Interviewer: An aspartate on a strand of the target pairs with arginines in the starting nanobody. That target is a response regulator receiver domain.

The target sequence is: MKVWAATRDSQVIDLLNTAIRMRWPNSGSLIVPDISDQEAPSQIKGCDLAIVDTCLDIVDANEIIHQIRRDSEVPVLALSNSKGDQGVTARALANGADDYIFKPVEIIELIFHIEAVAGIKHSARG

The starting nanobody is: DVQLVESGGGSVQAGGSLRLSCAASGRTSSIRVMAWFRQAPGKEREFVVAILISSGGTSYADSVKGRFTISVDNAKDTVYLQMNSLKPEDTAVYYCAAVVRLGGTLRTFRYWGLGTQVTVSS

Computed backbone of the complex, before any changes:
């Protein structure tokens, strides 16, 4: 399981690292790109899943999602604020996200959504 | 599969109004999101509006906020875009999109209509 995550939220990054180590201890990896300096889709090739934090300050998360869908078939999971702007969720899905999770994220829920969105529950990769 | 057919496009003068329709058919119970996108000549397709079917929650592009309104028929097989106070900058082909979840996994697909032309003259 190779996950690409566009986020600057240190709590999300720590949680992703923990989840990936728990579920895929020998084959899991996490890439957290510097999205301010590079075109996001070029780094995603070969990843099983992209996670896009919709709470980014310096870049438009919807533009990142759109670029991923334009340039690849990698599944996309959106992270949204728990204050539940349902329109933000709809826009992320319309731009190419496959599913969403609201913050704060629980580790078991995160693992479930990663497996479900990547189409891998107990894959040969694990 | 889901099939989408847009209608209601045409030519209007600036300040006028148009109402676009998008009729969905096929596995419409699996639709999670209905959306409108538009593409002007020589530009990339851009987001206009989306609605989450389960809640009615909406998001509009800043360029159309307050002028455009998305709505869903009671049967939820048809989505409308009411476009008021139209500007020449709104001239584009308007595409309906549906985000659908099919199968036993959480995989999603986007289906697109063929588009309907909107022309706004000054």
């Amino acid at each position: 399981m190779k996950v690409w995550a566009a986020t600057r939220d240190s709590q999300v990054i720590d949680l992703l690292n923990t989840a990936i180590r728990m579920r895929w201890p020998n084959s899991g990896s996490l890439i957290v790109p510097d999205i301010s300096d590079q075109e996001a889709p070029s780094q995603i090739k070969g990843c099983d899943l992209a996670i896009v934090d919709t709470c980014l300050d310096i870049v438009d998360a919807n533009e990142i999602i759109h670029q991923i869908r334009r340039d690849s078939e990698v599944p996309v999971l959106a992270l949204s604020n728990s204050k539940g702007d349902q329109g933000v969720t709809a826009r992320a899905l319309a731009n190419g996200a496959d599913d969403y999770i609201f913050k704060p994220v629980e580790i078991i829920e995160l693992i479930f959504h990663i497996e479900a969105v990547a189409g891998i529950k107990h894959s040969a990769r694990g | 599969d889901v099939q989408l057919v847009e209608s209601g496009g045409g030519s209007v003068q600036a300040g006028g109004s148009l109402r676009l329709s998008c009729a969905a058919s096929g596995r419409t119970s699996s639709i999670r999101v209905m959306a409108w996108f538009r593409q002007a000549p020589g530009k990339e397709r851009e987001f206009v509006v989306a609605i989450l079917i389960s809640s009615g929650g909406t998001s509009y592009a800043d360029s159309v906020k307050g002028r455009f309104t998305i709505s869903v028929d009671n049967a939820k097989d048809t989505v409308y875009l009411q476009m008021n106070s139209l500007k020449p900058e709104d001239t584009a082909v308007y595409y309906c999109a549906a985000v659908v979840r099919l199968g036993g996994t959480l995989r999603t697909f986007r289906y697109w209509g063929l588009g309907t032309q909107v022309t706004v003259s000054s």

How should I read the trials?

Designer: Structures and outcomes alike are computational predictions, unconfirmed by experiment. Numbering runs sequentially along each chain, without an antibody scheme. Each trial edits the parent, meaning the best design so far.

Interviewer: Tell me whether threonine 28 to isoleucine in CDR1, with threonine 108 to arginine in CDR3, leaves binding better or worse.

Designer: Better, by prediction, and both edits carry forward. Thr108 packs against and hydrogen-bonds to target Asp98. Arg108 keeps that packing, bonds to Asp98's backbone and forms a salt bridge with target Asp99, while binder Arg32 loses its own. A long, positive side chain plausibly suits this acidic pair. Position 28 makes no lasting contact, but its contribution cannot be separated.

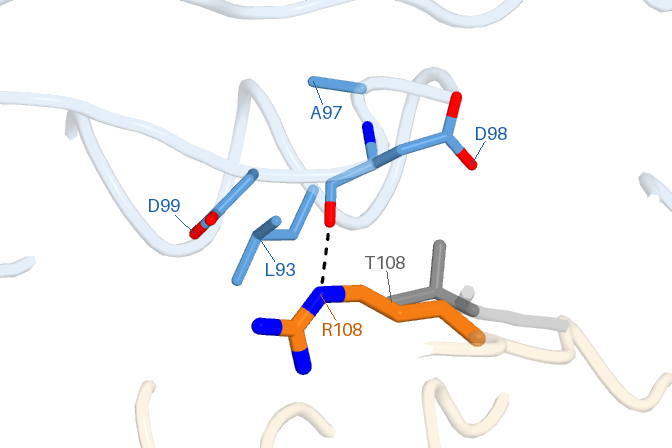
Threonine 108 to arginine near target Asp98 and Asp99, with the old side chain gray, the new one orange and target residues blue. Here and below, any dashes link polar atoms that lie close in one sampled model; some don't hold up in repeat predictions, and the text doesn't count them.

Interviewer: With threonine 58 to asparagine and serine 59 to isoleucine, both in CDR2, does the variant bind more tightly than the parent?

Designer: No, far less tightly in the prediction, with no reliable binding arrangement. In the parent, Thr58 grazes target Gly87, and Ser59 rests against target Gly87 and Arg91. A branched side chain may crowd that helix, though either edit could be responsible.

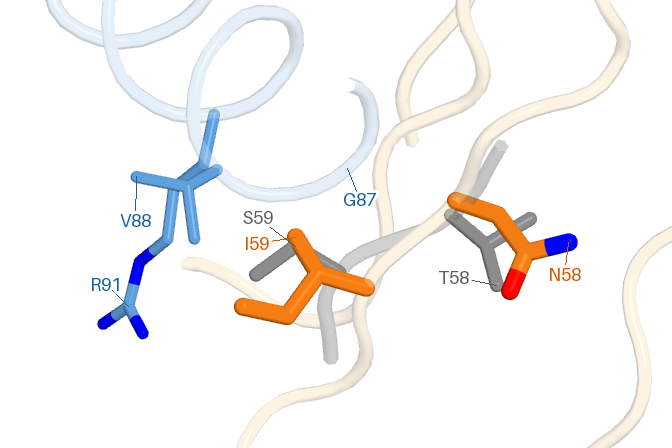
Serine 59 to isoleucine and threonine 58 to asparagine beside target Gly87, Val88 and Arg91.

Interviewer: Is the variant with alanine 50 to proline, in CDR2, a poorer binder?

Designer: Yes, it is predicted to be much poorer, and cannot be placed with confidence. Ala50 sits against target Ala90, a close fit of small side chains. Proline may disturb that fit or distort the binder's backbone.

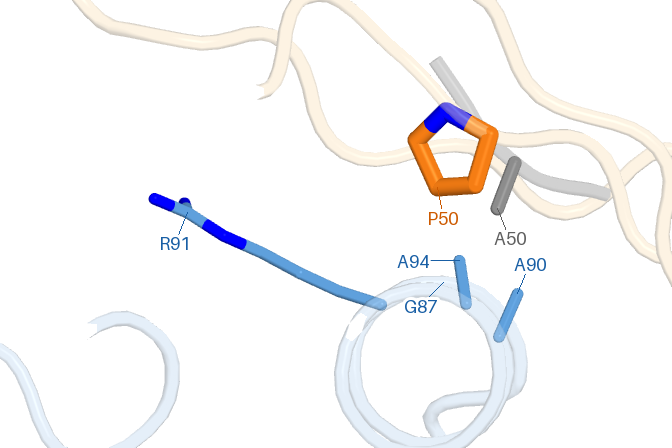
Alanine 50 to proline near target Ala90, Arg91 and Ala94.

Interviewer: Do leucine 102 to proline and arginine 108 to threonine, in CDR3, leave binding better or worse?

Designer: Worse, as modelled. Thr108 keeps the hydrogen bond to target Asp98's backbone but loses the packing and the salt bridge to target Asp99, which binder Arg101 picks up. That supports arginine at 108, although Pro102, which like the leucine has no stable contact, could alter the loop.

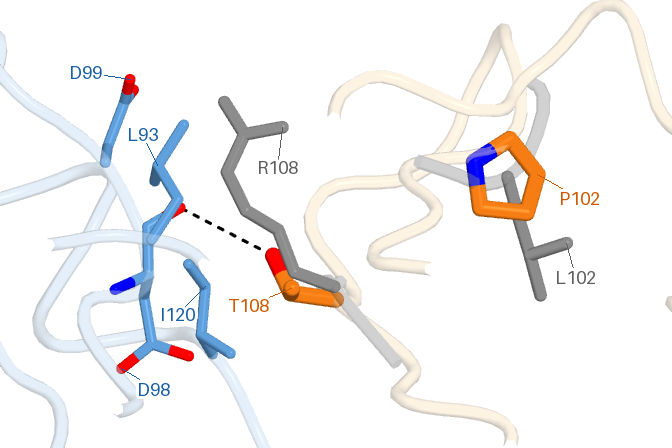
Arginine 108 to threonine and leucine 102 to proline, with target Asp98, Asp99 and Ile120.

Interviewer: Do serine 59 to threonine in CDR2 and tyrosine 111 to serine in CDR3 tighten binding?

Designer: No, predicted binding is far weaker, and no dependable complex emerges. Both branched replacements for Ser59 fare badly, suggesting little room beside target Gly87 and Arg91. Neither is tested alone, however, and Tyr111 might support its loop despite holding no target contact.

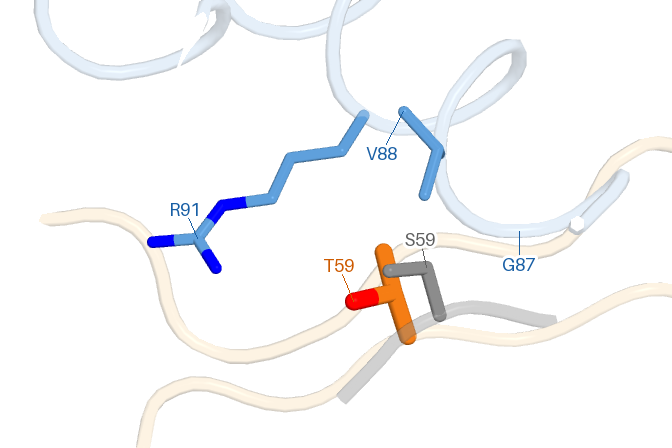
Serine 59 to threonine beside target Gly87, Val88 and Arg91.

Interviewer: Does glycine 57 to tyrosine, in CDR2, make a poorer binder?

Designer: Yes, a far poorer one is expected, with its placement uncertain. Gly57 skims target Gln86, Gly87 and Ala90. An aromatic ring probably cannot fit so near the helix, or the loop may need glycine's flexibility.

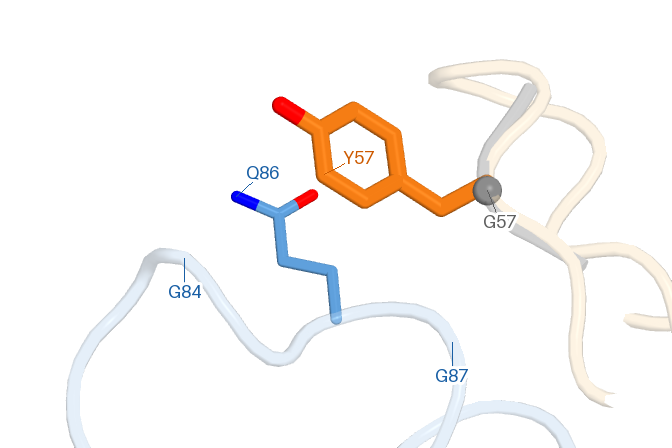
Glycine 57 to tyrosine near target Gly84, Gln86 and Gly87.

Interviewer: Is binding better or worse with leucine 52 to aspartate, also in CDR2?

Designer: Better in the prediction, so Asp52 joins the parent. Both side chains lie against target Gln86, whose polar amide may prefer aspartate to greasy leucine, though no new hydrogen bond appears there. Elsewhere, binder Arg32 gains packing against target Leu93 and Tyr100, and binder Phe37 against target His66, suggesting a subtle reseating.

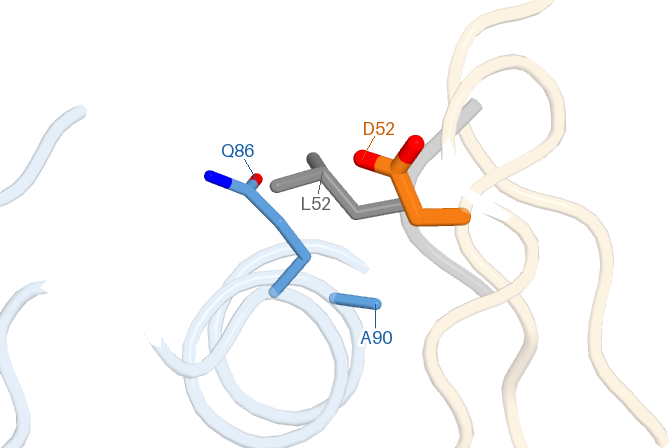
Leucine 52 to aspartate beside target Gln86 and Ala90.

Interviewer: Does the variant with aspartate 52 to serine, plus arginine 110 to glutamate in CDR3, bind more tightly?

Designer: No, much less tightly by prediction, with no trustworthy docking. The parent's Asp52 meets target Gln86, and its Arg110 hydrogen-bonds to the backbone of target Ala94 and Asn95. Backbone carbonyls at a helix end welcome a positive hydrogen-bond donor, so glutamate is a likely mismatch, although Ser52 may contribute.

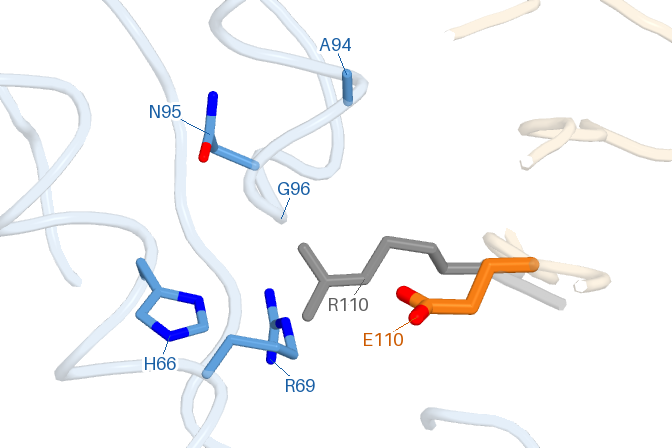
Arginine 110 to glutamate near target Ala94, Asn95 and Gly96.

Interviewer: Is the binder poorer with isoleucine 51 to valine in CDR2?

Designer: No, it is predicted to be about equivalent, and the parent stays. Either residue only brushes target Ala90, so trimming a methyl group probably changes little.

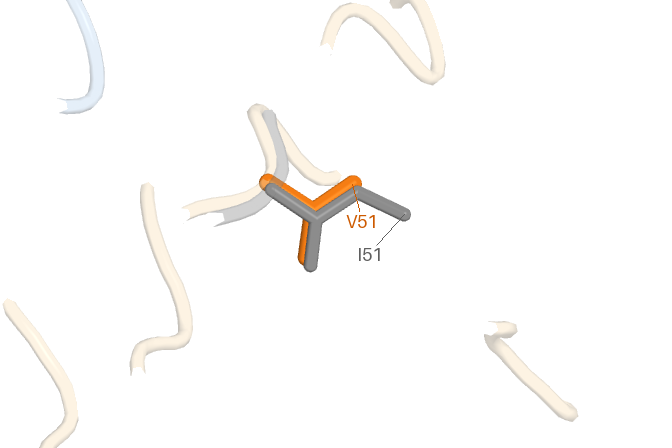
Isoleucine 51 to valine, with no target residue close enough to be drawn.

Interviewer: Do alanine 50 to glutamate in CDR2 and leucine 106 to methionine in CDR3 leave binding better or worse?

Designer: Far worse, as computed, with no credible bound position. In the parent, Leu106 nestles against target Ala116 and Ile120, and methionine keeps that hydrophobic character. I suspect Glu50 more, since it puts bulk and charge against target Ala90, but the edits are not separated.

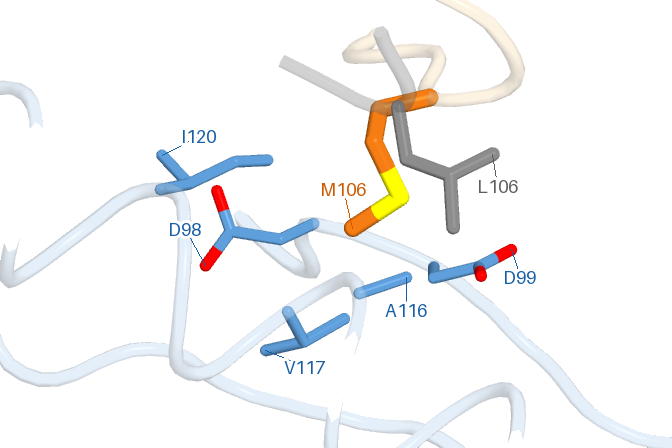
Leucine 106 to methionine near target Ala116, Val117 and Ile120.

Interviewer: Do valine 99 to tryptophan and phenylalanine 109 to methionine, in CDR3, give tighter binding?

Designer: No, predicted binding is far weaker. Trp99 still touches target Leu93, as valine does, and neither residue at 109 holds a contact. But binder Phe37 and Arg45 lose target His66, and binder Ser59 loses a hydrogen bond to target Arg91. The large ring may lever the surfaces apart, though Met109 cannot be excluded.

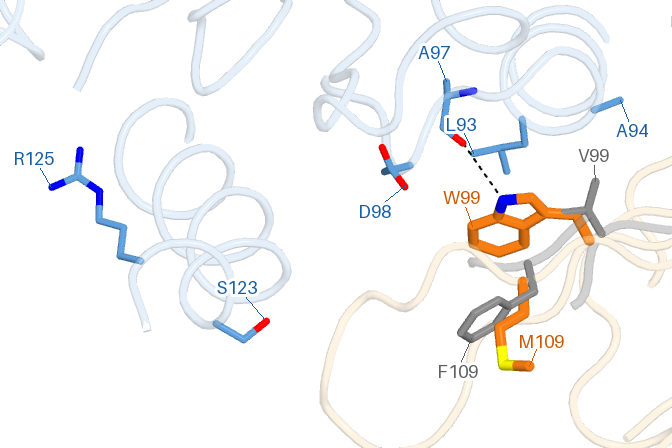
Valine 99 to tryptophan and phenylalanine 109 to methionine, with target Leu93, Ala94 and Asp98.

Interviewer: Do arginine 108 to lysine and tyrosine 111 to tryptophan, in CDR3, make a poorer binder?

Designer: No, a roughly equivalent one in the prediction, so neither is kept. Lys108 retains the packing and backbone hydrogen bond with target Asp98, but lacks arginine's current contact with target Leu93. Position 111 still holds no contact. Binder Thr105 and Arg107 gain packing while Ser59 loses its hydrogen bond. Either positive side chain seems acceptable at 108.

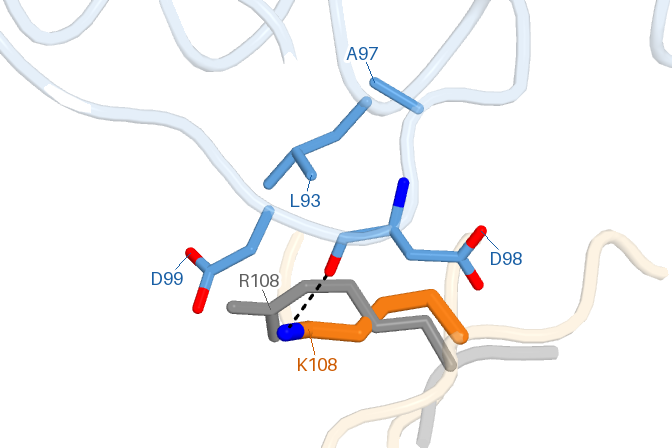
Arginine 108 to lysine near target Leu93, Asp98 and Asp99.

Interviewer: Is binding better or worse with arginine 107 to leucine and arginine 108 to leucine?

Designer: Worse, by prediction. Leu107 still meets target Ile120, and Leu108 still meets target Leu93 and Asp98, but the hydrogen bond to Asp98's backbone disappears. Binder Arg32 and Phe37 also lose packing. Greasy bulk apparently cannot replace charge and hydrogen bonding beside this acidic patch.

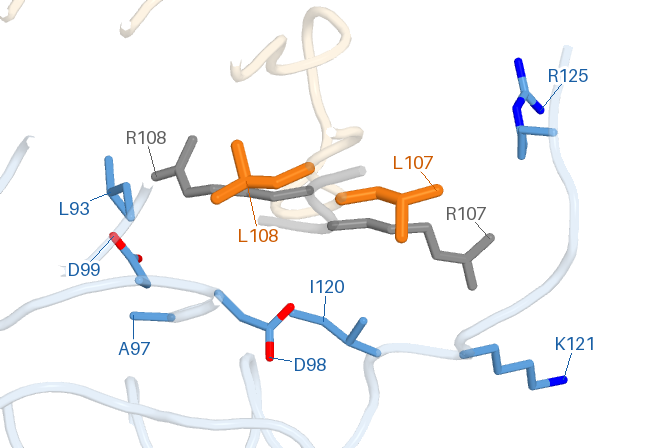
Arginine 107 to leucine and arginine 108 to leucine, with target Leu93, Asp98 and Ile120.

Interviewer: With glycine 103 to proline and leucine 106 to phenylalanine, in CDR3, is binding tighter?

Designer: Yes, it is predicted to be tighter, and both edits stay. Phe106 keeps target Ala116 but gives up Ile120. Binder Arg107 gains packing on target Pro75 and Asp98, and a salt bridge to the latter, while binder Arg32 loses packing on target Tyr100. Position 103 has no persistent contact either way. Proline's rigidity, the aromatic ring or both may settle the loop.

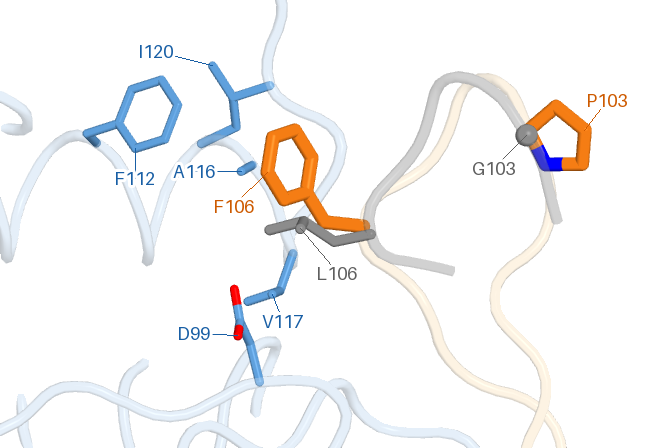
Leucine 106 to phenylalanine and glycine 103 to proline, with target Phe112, Ala116 and Val117.

Interviewer: Is the variant with arginine 32 to serine in CDR1 and phenylalanine 109 to lysine in CDR3 a poorer binder?

Designer: No, it is a better binder as modelled, and becomes the parent. Ser32 gives up arginine's packing on target Leu93 and hydrogen bond to target Tyr100, and position 109 has no lasting contact before or after. The contacts do not explain this gain.

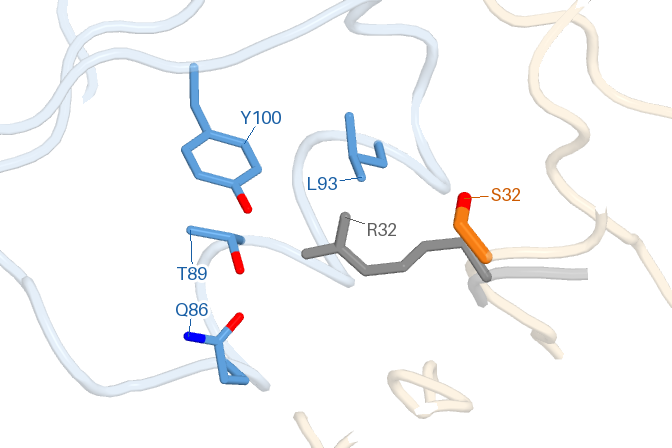
Arginine 32 to serine near target Thr89, Leu93 and Tyr100.

Interviewer: Do serine 32 to threonine and arginine 107 to serine leave binding better or worse?

Designer: Worse in the prediction. Despite lying near target Arg69's like charge, Arg107 forms a salt bridge with target Asp98, bonds to target Glu73's backbone and lies against target Pro75 and Val117. Ser107 keeps none of this, and binder Arg108 loses packing and a backbone bond to Asp98, though binder Phe106 gains target Phe112. Position 32 holds no contact either way, making the lost arginine the likelier cause.

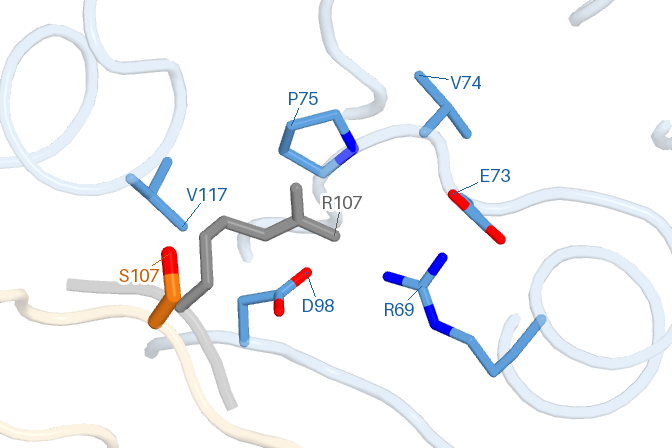
Arginine 107 to serine near target Arg69, Glu73, Pro75 and Asp98.

Interviewer: Which design is best overall?

Designer: The parent of that last trial, carrying Ile28, Ser32, Asp52, Pro103, Phe106, Arg108 and Lys109. It is predicted to bind far better than the start, with a confidently modelled interface.

Its sequence is: DVQLVESGGGSVQAGGSLRLSCAASGRISSISVMAWFRQAPGKEREFVVAIDISSGGTSYADSVKGRFTISVDNAKDTVYLQMNSLKPEDTAVYYCAAVVRLPGTFRRKRYWGLGTQVTVSS

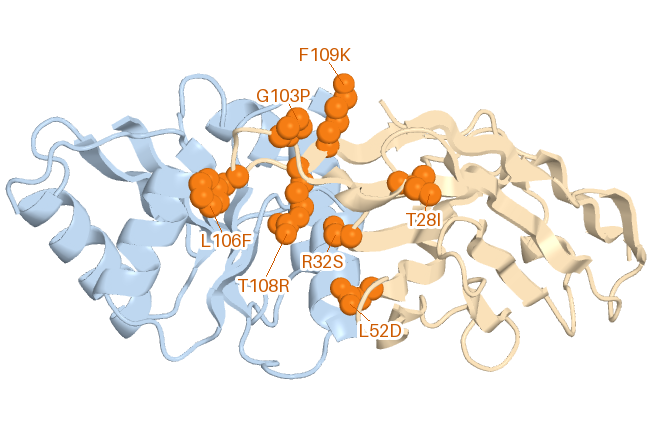
The final complex, with the target pale blue, the binder pale orange and side chains that differ from the start as orange spheres.

Interviewer: What does this target want from a binder?

Designer: The predictions favor long, positive side chains at binder positions 107 and 108, facing target Asp98 and Asp99, and Arg110 at the helix end around target Ala94. Beside them, hydrophobic Phe106 covers target Ala116 and Val117.

Along the target helix starting near Gln86, they favor compact binder residues: Ala50, Gly57, Ser59 and Val99, with Asp52 preferred to leucine. The binder's framework contributes too, though it goes unedited: Phe37 meets target His66 and Ala94, Phe47 meets target Arg91, and Glu44 pairs with target Arg70.

They argue against adding bulk along that helix, placing proline or glutamate at 50, or removing positive charge from 107, 108 and 110. The warnings against Pro50 and Tyr57 are firmest, because those edits are tested alone.